Biochemist: The target is the PTS IIA-like nitrogen regulatory protein PtsN: MKLANLLSPDCTICAAPGNSKKNILEQISVLAANKISTSSAKELLNDLIDREKLSSTGIGKGIAIPHSKIDNTEQPVAVLITTDKAVDFDAIDNKPVDIFFALFVPEDSCQQHLETLASVAKYFSDKDNSKNVRRCTSADQLYRLVANG

The starting minibinder is: SEKEIRKDLRDLFLKLVDKVKANNVDFMELKAMLKKIFEKYRDPSVTEEQLDRNTDHGFEHLVILAYHLADEADDDEVVDFVVSAILKIHNAQ

Predicted complex (target, then binder):
Amino acid sequence: MKLANLLSPDCTICAAPGNSKKNILEQISVLAANKISTSSAKELLNDLIDREKLSSTGIGKGIAIPHSKIDNTEQPVAVLITTDKAVDFDAIDNKPVDIFFALFVPEDSCQQHLETLASVAKYFSDKDNSKNVRRCTSADQLYRLVANG
Amino acid sequence: SEKEIRKDLRDLFLKLVDKVKANNVDFMELKAMLKKIFEKYRDPSVTEEQLDRNTDHGFEHLVILAYHLADEADDDEVVDFVVSAILKIHNAQ
Repeated sequence: MKLANLLSPDCTICAAPGNSKKNILEQISVLAANKISTSSAKELLNDLIDREKLSSTGIGKGIAIPHSKIDNTEQPVAVLITTDKAVDFDAIDNKPVDIFFALFVPEDSCQQHLETLASVAKYFSDKDNSKNVRRCTSADQLYRLVANG
Repeated sequence: SEKEIRKDLRDLFLKLVDKVKANNVDFMELKAMLKKIFEKYRDPSVTEEQLDRNTDHGFEHLVILAYHLADEADDDEVVDFVVSAILKIHNAQ
């Protein structure tokens, strides 16, 4: 599966400020709201926070995959952010996170959501991929790397 | 608590590896095992609907655990095989 079908250049930020868990979720929500007409940034943020309360989406090794469901009239949206500092995110390995790949998928796409989550986790768990992602110095470079990967 | 749930999910994942290798995994059985974990640590305020949502998210936790543990196990092929089996079981629903 190619991640290019989910990601867009205007939802990709390289070296964003790594302030806090809430701040990163806010940055993700603002970007996603530009693509999601049925929800405000605040609503998307609240949905991400509620999902994080169940268990953190930090999968380890500095990687997190924040995610939530969106209205069935929407298309799937991804947001990719690398941060200038790793952020405490309560990840499964208790290490801070500097790579965030967020997923917003329609509620009726649950089966495809799990497949997409697995594909994203596989991509970023590859040591060469995560190394190359961290070496990116611009949003355009980051987008092209991940979209073509 | 979340820590206790994480531990039980890790234990389930290890059992799942053996079941996948034996081609002995069923969606309803796996869902029931996940539900049992979330029910064991159920806060009195958790509704039956919330329990069902948490159980459905259990499949996400297993995929996350698989790729987290892949590096420690040093056997990416086994992890990919198990994840593919989880997806196949989930899709058969």

Structural biologist: Every structure and binding effect here is a computed best guess, not a measurement.

Biochemist: What does N to R at binder position 91 do?

Structural biologist: The predicted effect is positive. N91, in helix 4, only touches target Q111. Arginine keeps that contact and adds a salt bridge to target E115, plausibly through its reach and charge. Both it and binder L87 gain backbone hydrogen bonds with Q111. R91 joins the parent sequence.

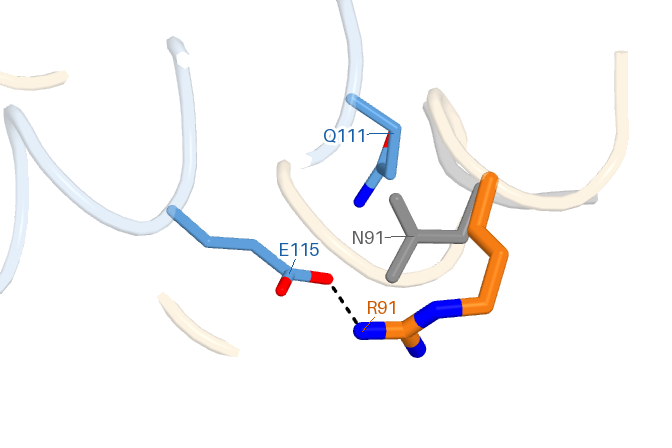
N to R at position 91, with the old side chain gray, the new one orange, and target Q111 and E115 blue. The close-ups each come from a single predicted structure, whose polar contacts are dashed; only those that persist from model to model count as bonds in the text.

Biochemist: And R to N at position 6?

Structural biologist: That is predicted to weaken binding. R6, in helix 1, hydrogen-bonds to target D90's backbone, while the shorter asparagine instead rests against target I92. Binder E2 also loses target S55 and S56. R6 stays.

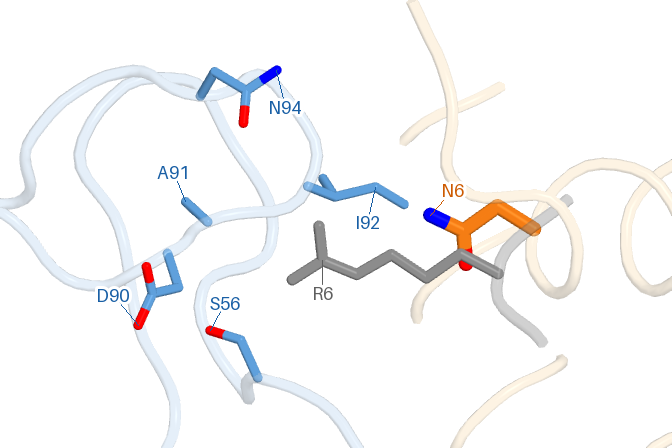
R to N at position 6, near target D90, A91 and I92.

Biochemist: What about L to Y at position 69?

Structural biologist: It is computed to be favorable, and Y69 is carried forward. Neither residue at this helix 3 position steadily contacts the target. Binder L87 gains contact with target A118, so the benefit may be indirect.

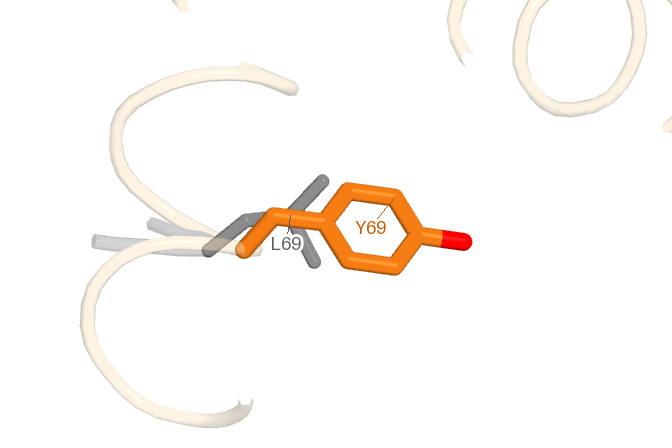
L to Y at position 69, with no target residue close enough to show.

Biochemist: How does H to D at position 57 fare?

Structural biologist: The predicted effect is negative, so it is dropped. Histidine, in helix 3, lies against target R51 and L54. Aspartate keeps only L54, forming no salt bridge with R51. A charge may sit poorly beside that leucine.

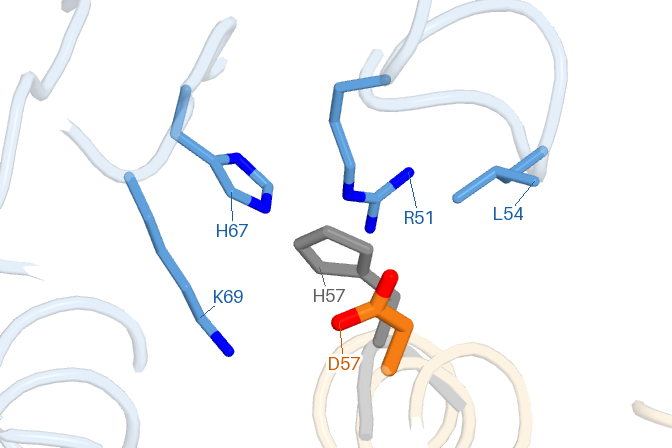
H to D at position 57, beside target R51 and L54.

Biochemist: Next is I to A at position 5.

Structural biologist: That is predicted to weaken binding greatly. Neither side chain holds a steady target contact, yet binder E2 loses target S55 and S56. Isoleucine's bulk may help seat helix 1, and it stays.

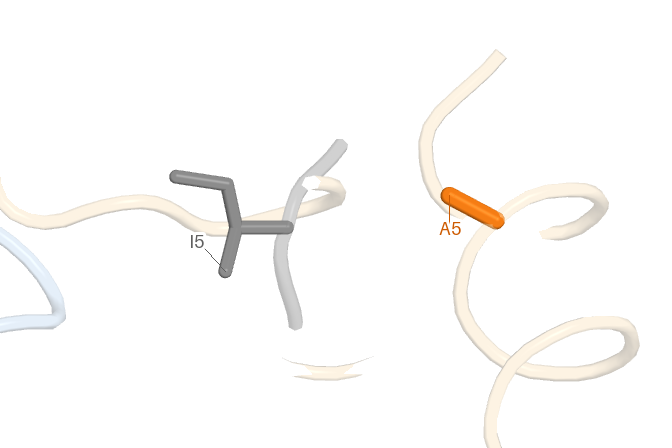
I to A at position 5, with the old binder overlaid on the new pose and no target residue nearby.

Biochemist: What follows from I to L at position 64?

Structural biologist: The computed effect is neutral, leaving the parent sequence unchanged. Both hydrophobic isomers, in helix 3, meet target I59. Leucine adds target T57, and binder H61 gains a hydrogen bond to target S55, but contacts with target D93 and A118 are lost elsewhere, perhaps evening things out.

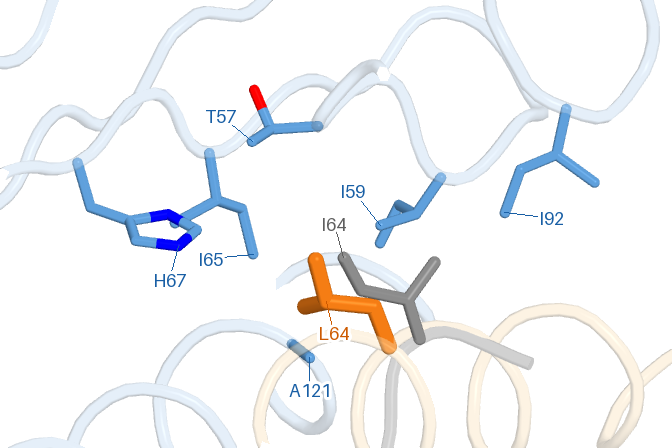
I to L at position 64, near target T57 and I59.

Biochemist: And E to A at position 2?

Structural biologist: Predicted binding is essentially unchanged, and E2 remains. Glutamate touches target S55 and hydrogen-bonds to the S56 backbone, whereas alanine merely grazes target K53 and L54. Those glutamate contacts seem dispensable, so their loss probably doesn't explain the earlier setbacks.

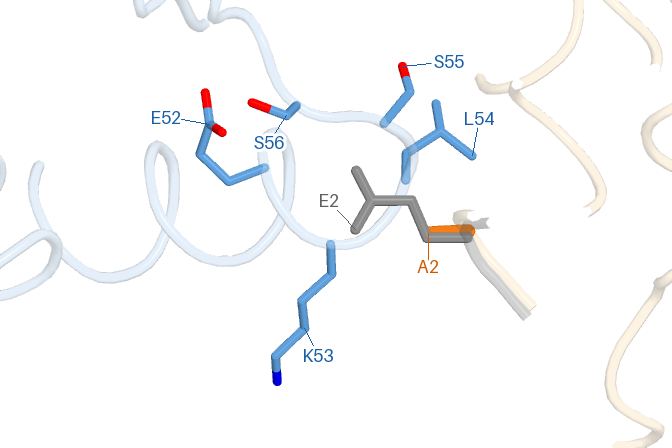
E to A at position 2, alongside target K53, L54, S55 and S56.

Biochemist: What does I to N at position 5 give?

Structural biologist: It is computed to be unfavorable and is set aside. Asparagine makes no steady target contact either, but the binder shifts and its R6 loses the hydrogen bond to target D90. Together with alanine, this suggests position 5 needs hydrophobic bulk.

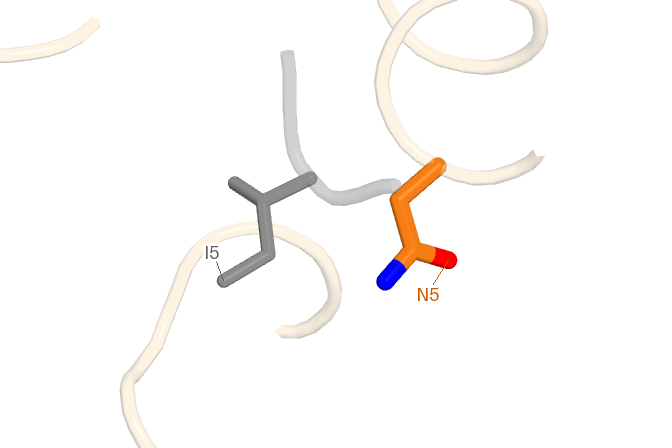
I to N at position 5, with the old binder superposed on the new pose and no target residue in range.

Biochemist: How about V to L at position 83?

Structural biologist: The predicted effect is negative, so valine stays. In helix 4, it just brushes target A118. Leucine presses against A118, but binder L87 loses that contact, and binder D80 loses its salt bridge to target K122. The larger side chain may crowd its neighbors.

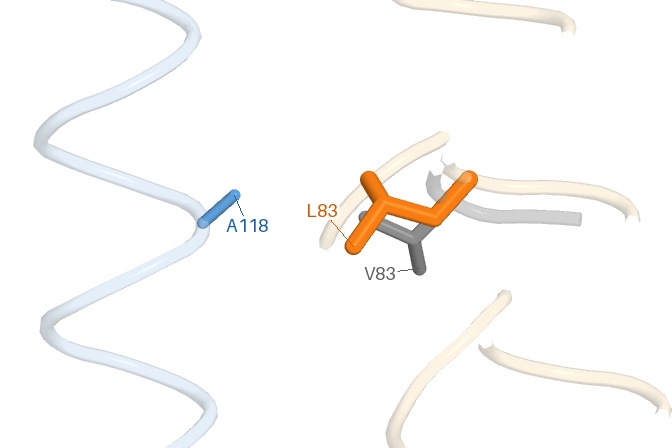
V to L at position 83, facing target A118.

Biochemist: This round combines R to P at position 6 with E to I at position 60.

Structural biologist: Together they are predicted to weaken binding, and neither is kept. Proline, a poor helix former, gives up the hydrogen bond to target D90. In helix 3, isoleucine still meets target L114 and L117, but forfeits E60's salt bridge to target R51 and hydrogen bonds to target H67 and H113. The binder shifts, and either mutation could be responsible.

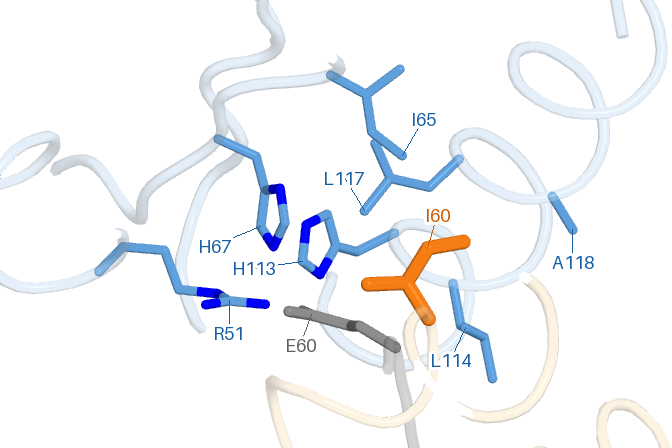
E to I at position 60, among target R51, H67, H113, L114 and L117.

Biochemist: What happens with Y to L at position 67?

Structural biologist: It is computed to be strongly unfavorable, so tyrosine stays. Its ring, on helix 3, spans target A121 and K122, while leucine reaches only A121. Binder L87 also loses its hydrogen bond with target Q111. The ring's particular shape probably suits this patch.

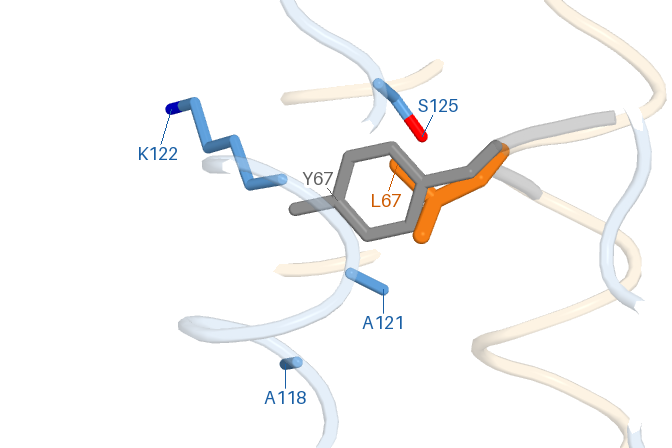
Y to L at position 67, opposite target A121 and K122.

Biochemist: And D to G at position 71?

Structural biologist: The predicted effect is negligible, and the parent sequence stands. Aspartate, in helix 3, forms a salt bridge with target K61, which glycine hardly reaches. That charge pair apparently contributes little.

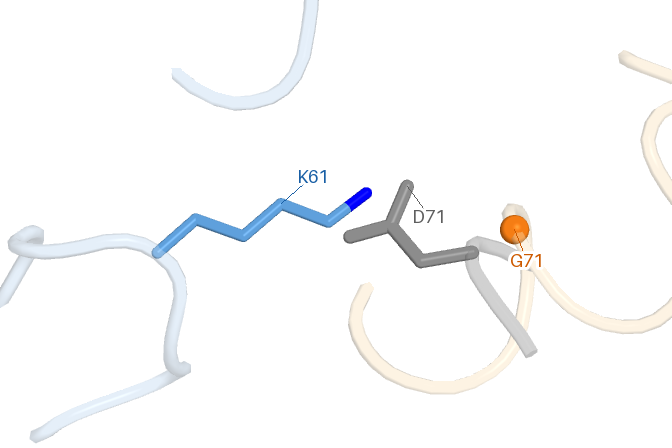
D to G at position 71, next to target K61.

Biochemist: What about H to A at position 57 with F to R at position 81?

Structural biologist: The pair is predicted to strengthen binding, and both enter the parent sequence. Alanine keeps target L54 but loses R51, as aspartate did. Position 81, in helix 4, has no steady target contact before or after. The contacts don't explain the gain, and neither mutation can be credited alone.

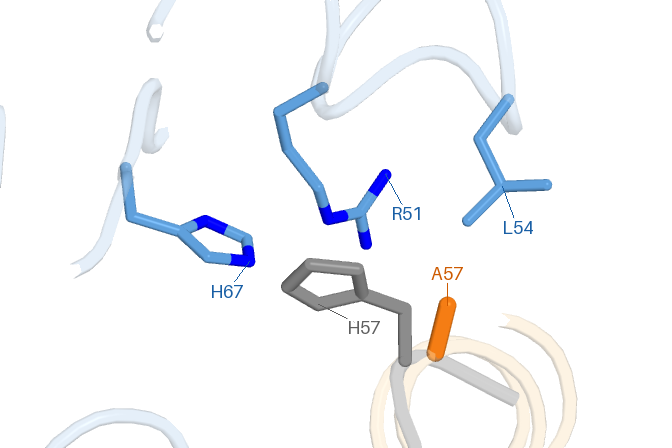
H to A at position 57, near target R51 and L54.

Biochemist: How does H to Y at position 68 turn out?

Structural biologist: The predicted effect is negative, and histidine is retained. From helix 3, both rings touch target I92 and D93. Tyrosine adds target G60 and K61 but lacks histidine's hydrogen bond to the target I59 backbone, which may matter more than extra surface.

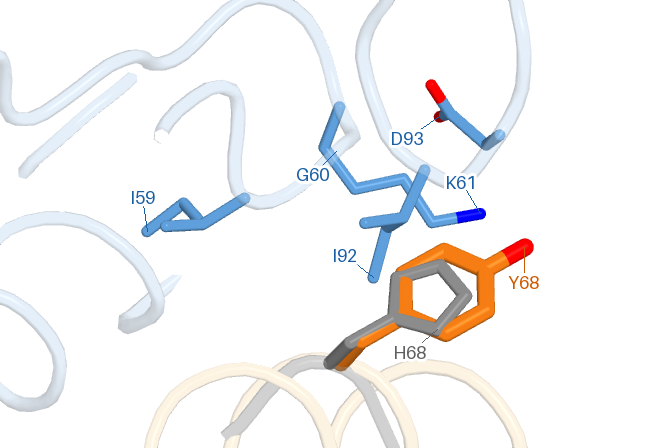
H to Y at position 68, among target I59, G60, K61, I92 and D93.

Biochemist: And Y to W at position 67 with V to L at position 83?

Structural biologist: That combination is predicted to weaken binding sharply and is discarded. Tryptophan keeps target A121 and K122, adds S125 and hydrogen-bonds to the A118 backbone. L83 has no steady target contact, and binder D80 again loses its salt bridge to K122. L83 was already computed to be unfavorable alone, so tryptophan's share is uncertain.

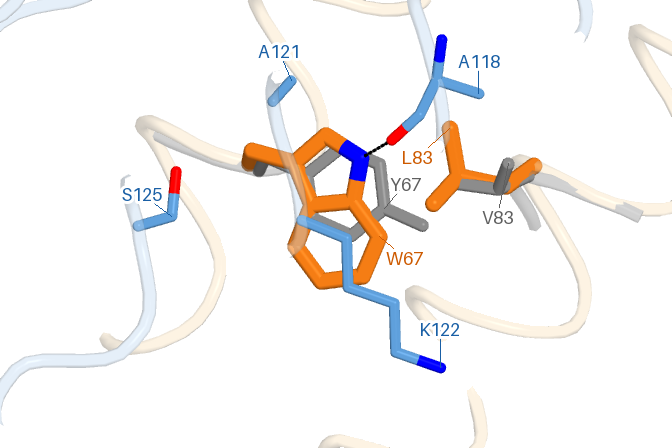
Y to W at position 67 and V to L at position 83, by target A118, A121, K122 and S125.

Biochemist: Which design comes out best?

Structural biologist: The one carrying A57, Y69, R81 and R91, predicted to bind far better than the start: SEKEIRKDLRDLFLKLVDKVKANNVDFMELKAMLKKIFEKYRDPSVTEEQLDRNTDAGFEHLVILAYHYADEADDDEVVDRVVSAILKIHRAQ

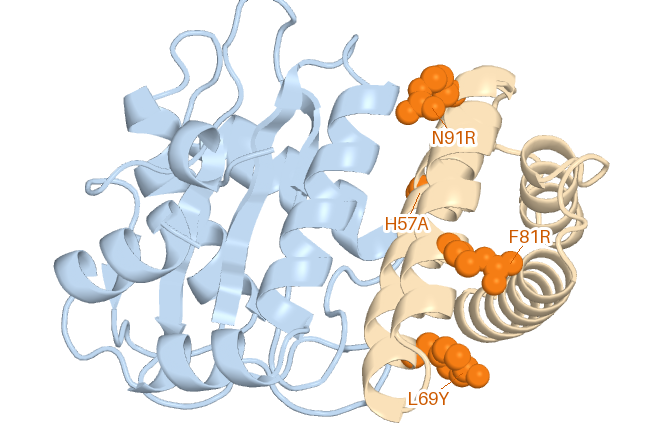
The final complex, with the target pale blue, the binder pale orange and the mutated side chains as orange spheres.

Biochemist: So what does this target want?

Structural biologist: The predictions favor an interface carried by binder helices 3 and 4. Hydrophobic F59, V63 and L87 cover target L114, and isoleucine or leucine at 64 meets target I59. Tyrosine at 67 lies across target A118, A121 and K122, while histidine at 68 hydrogen-bonds to the target backbone.

Charged binder residues complement these: E60 pairs with target R51, D80 with K122, R91 with E115, and R6 with D90. Binder positions 2 and 71 look tolerant.

The predictions argue against alanine or asparagine at 5, asparagine at 6, aspartate at 57, leucine at 67 or 83, and tyrosine at 68. They also suggest that positions without steady target contact, such as 5 and 69, deserve attention.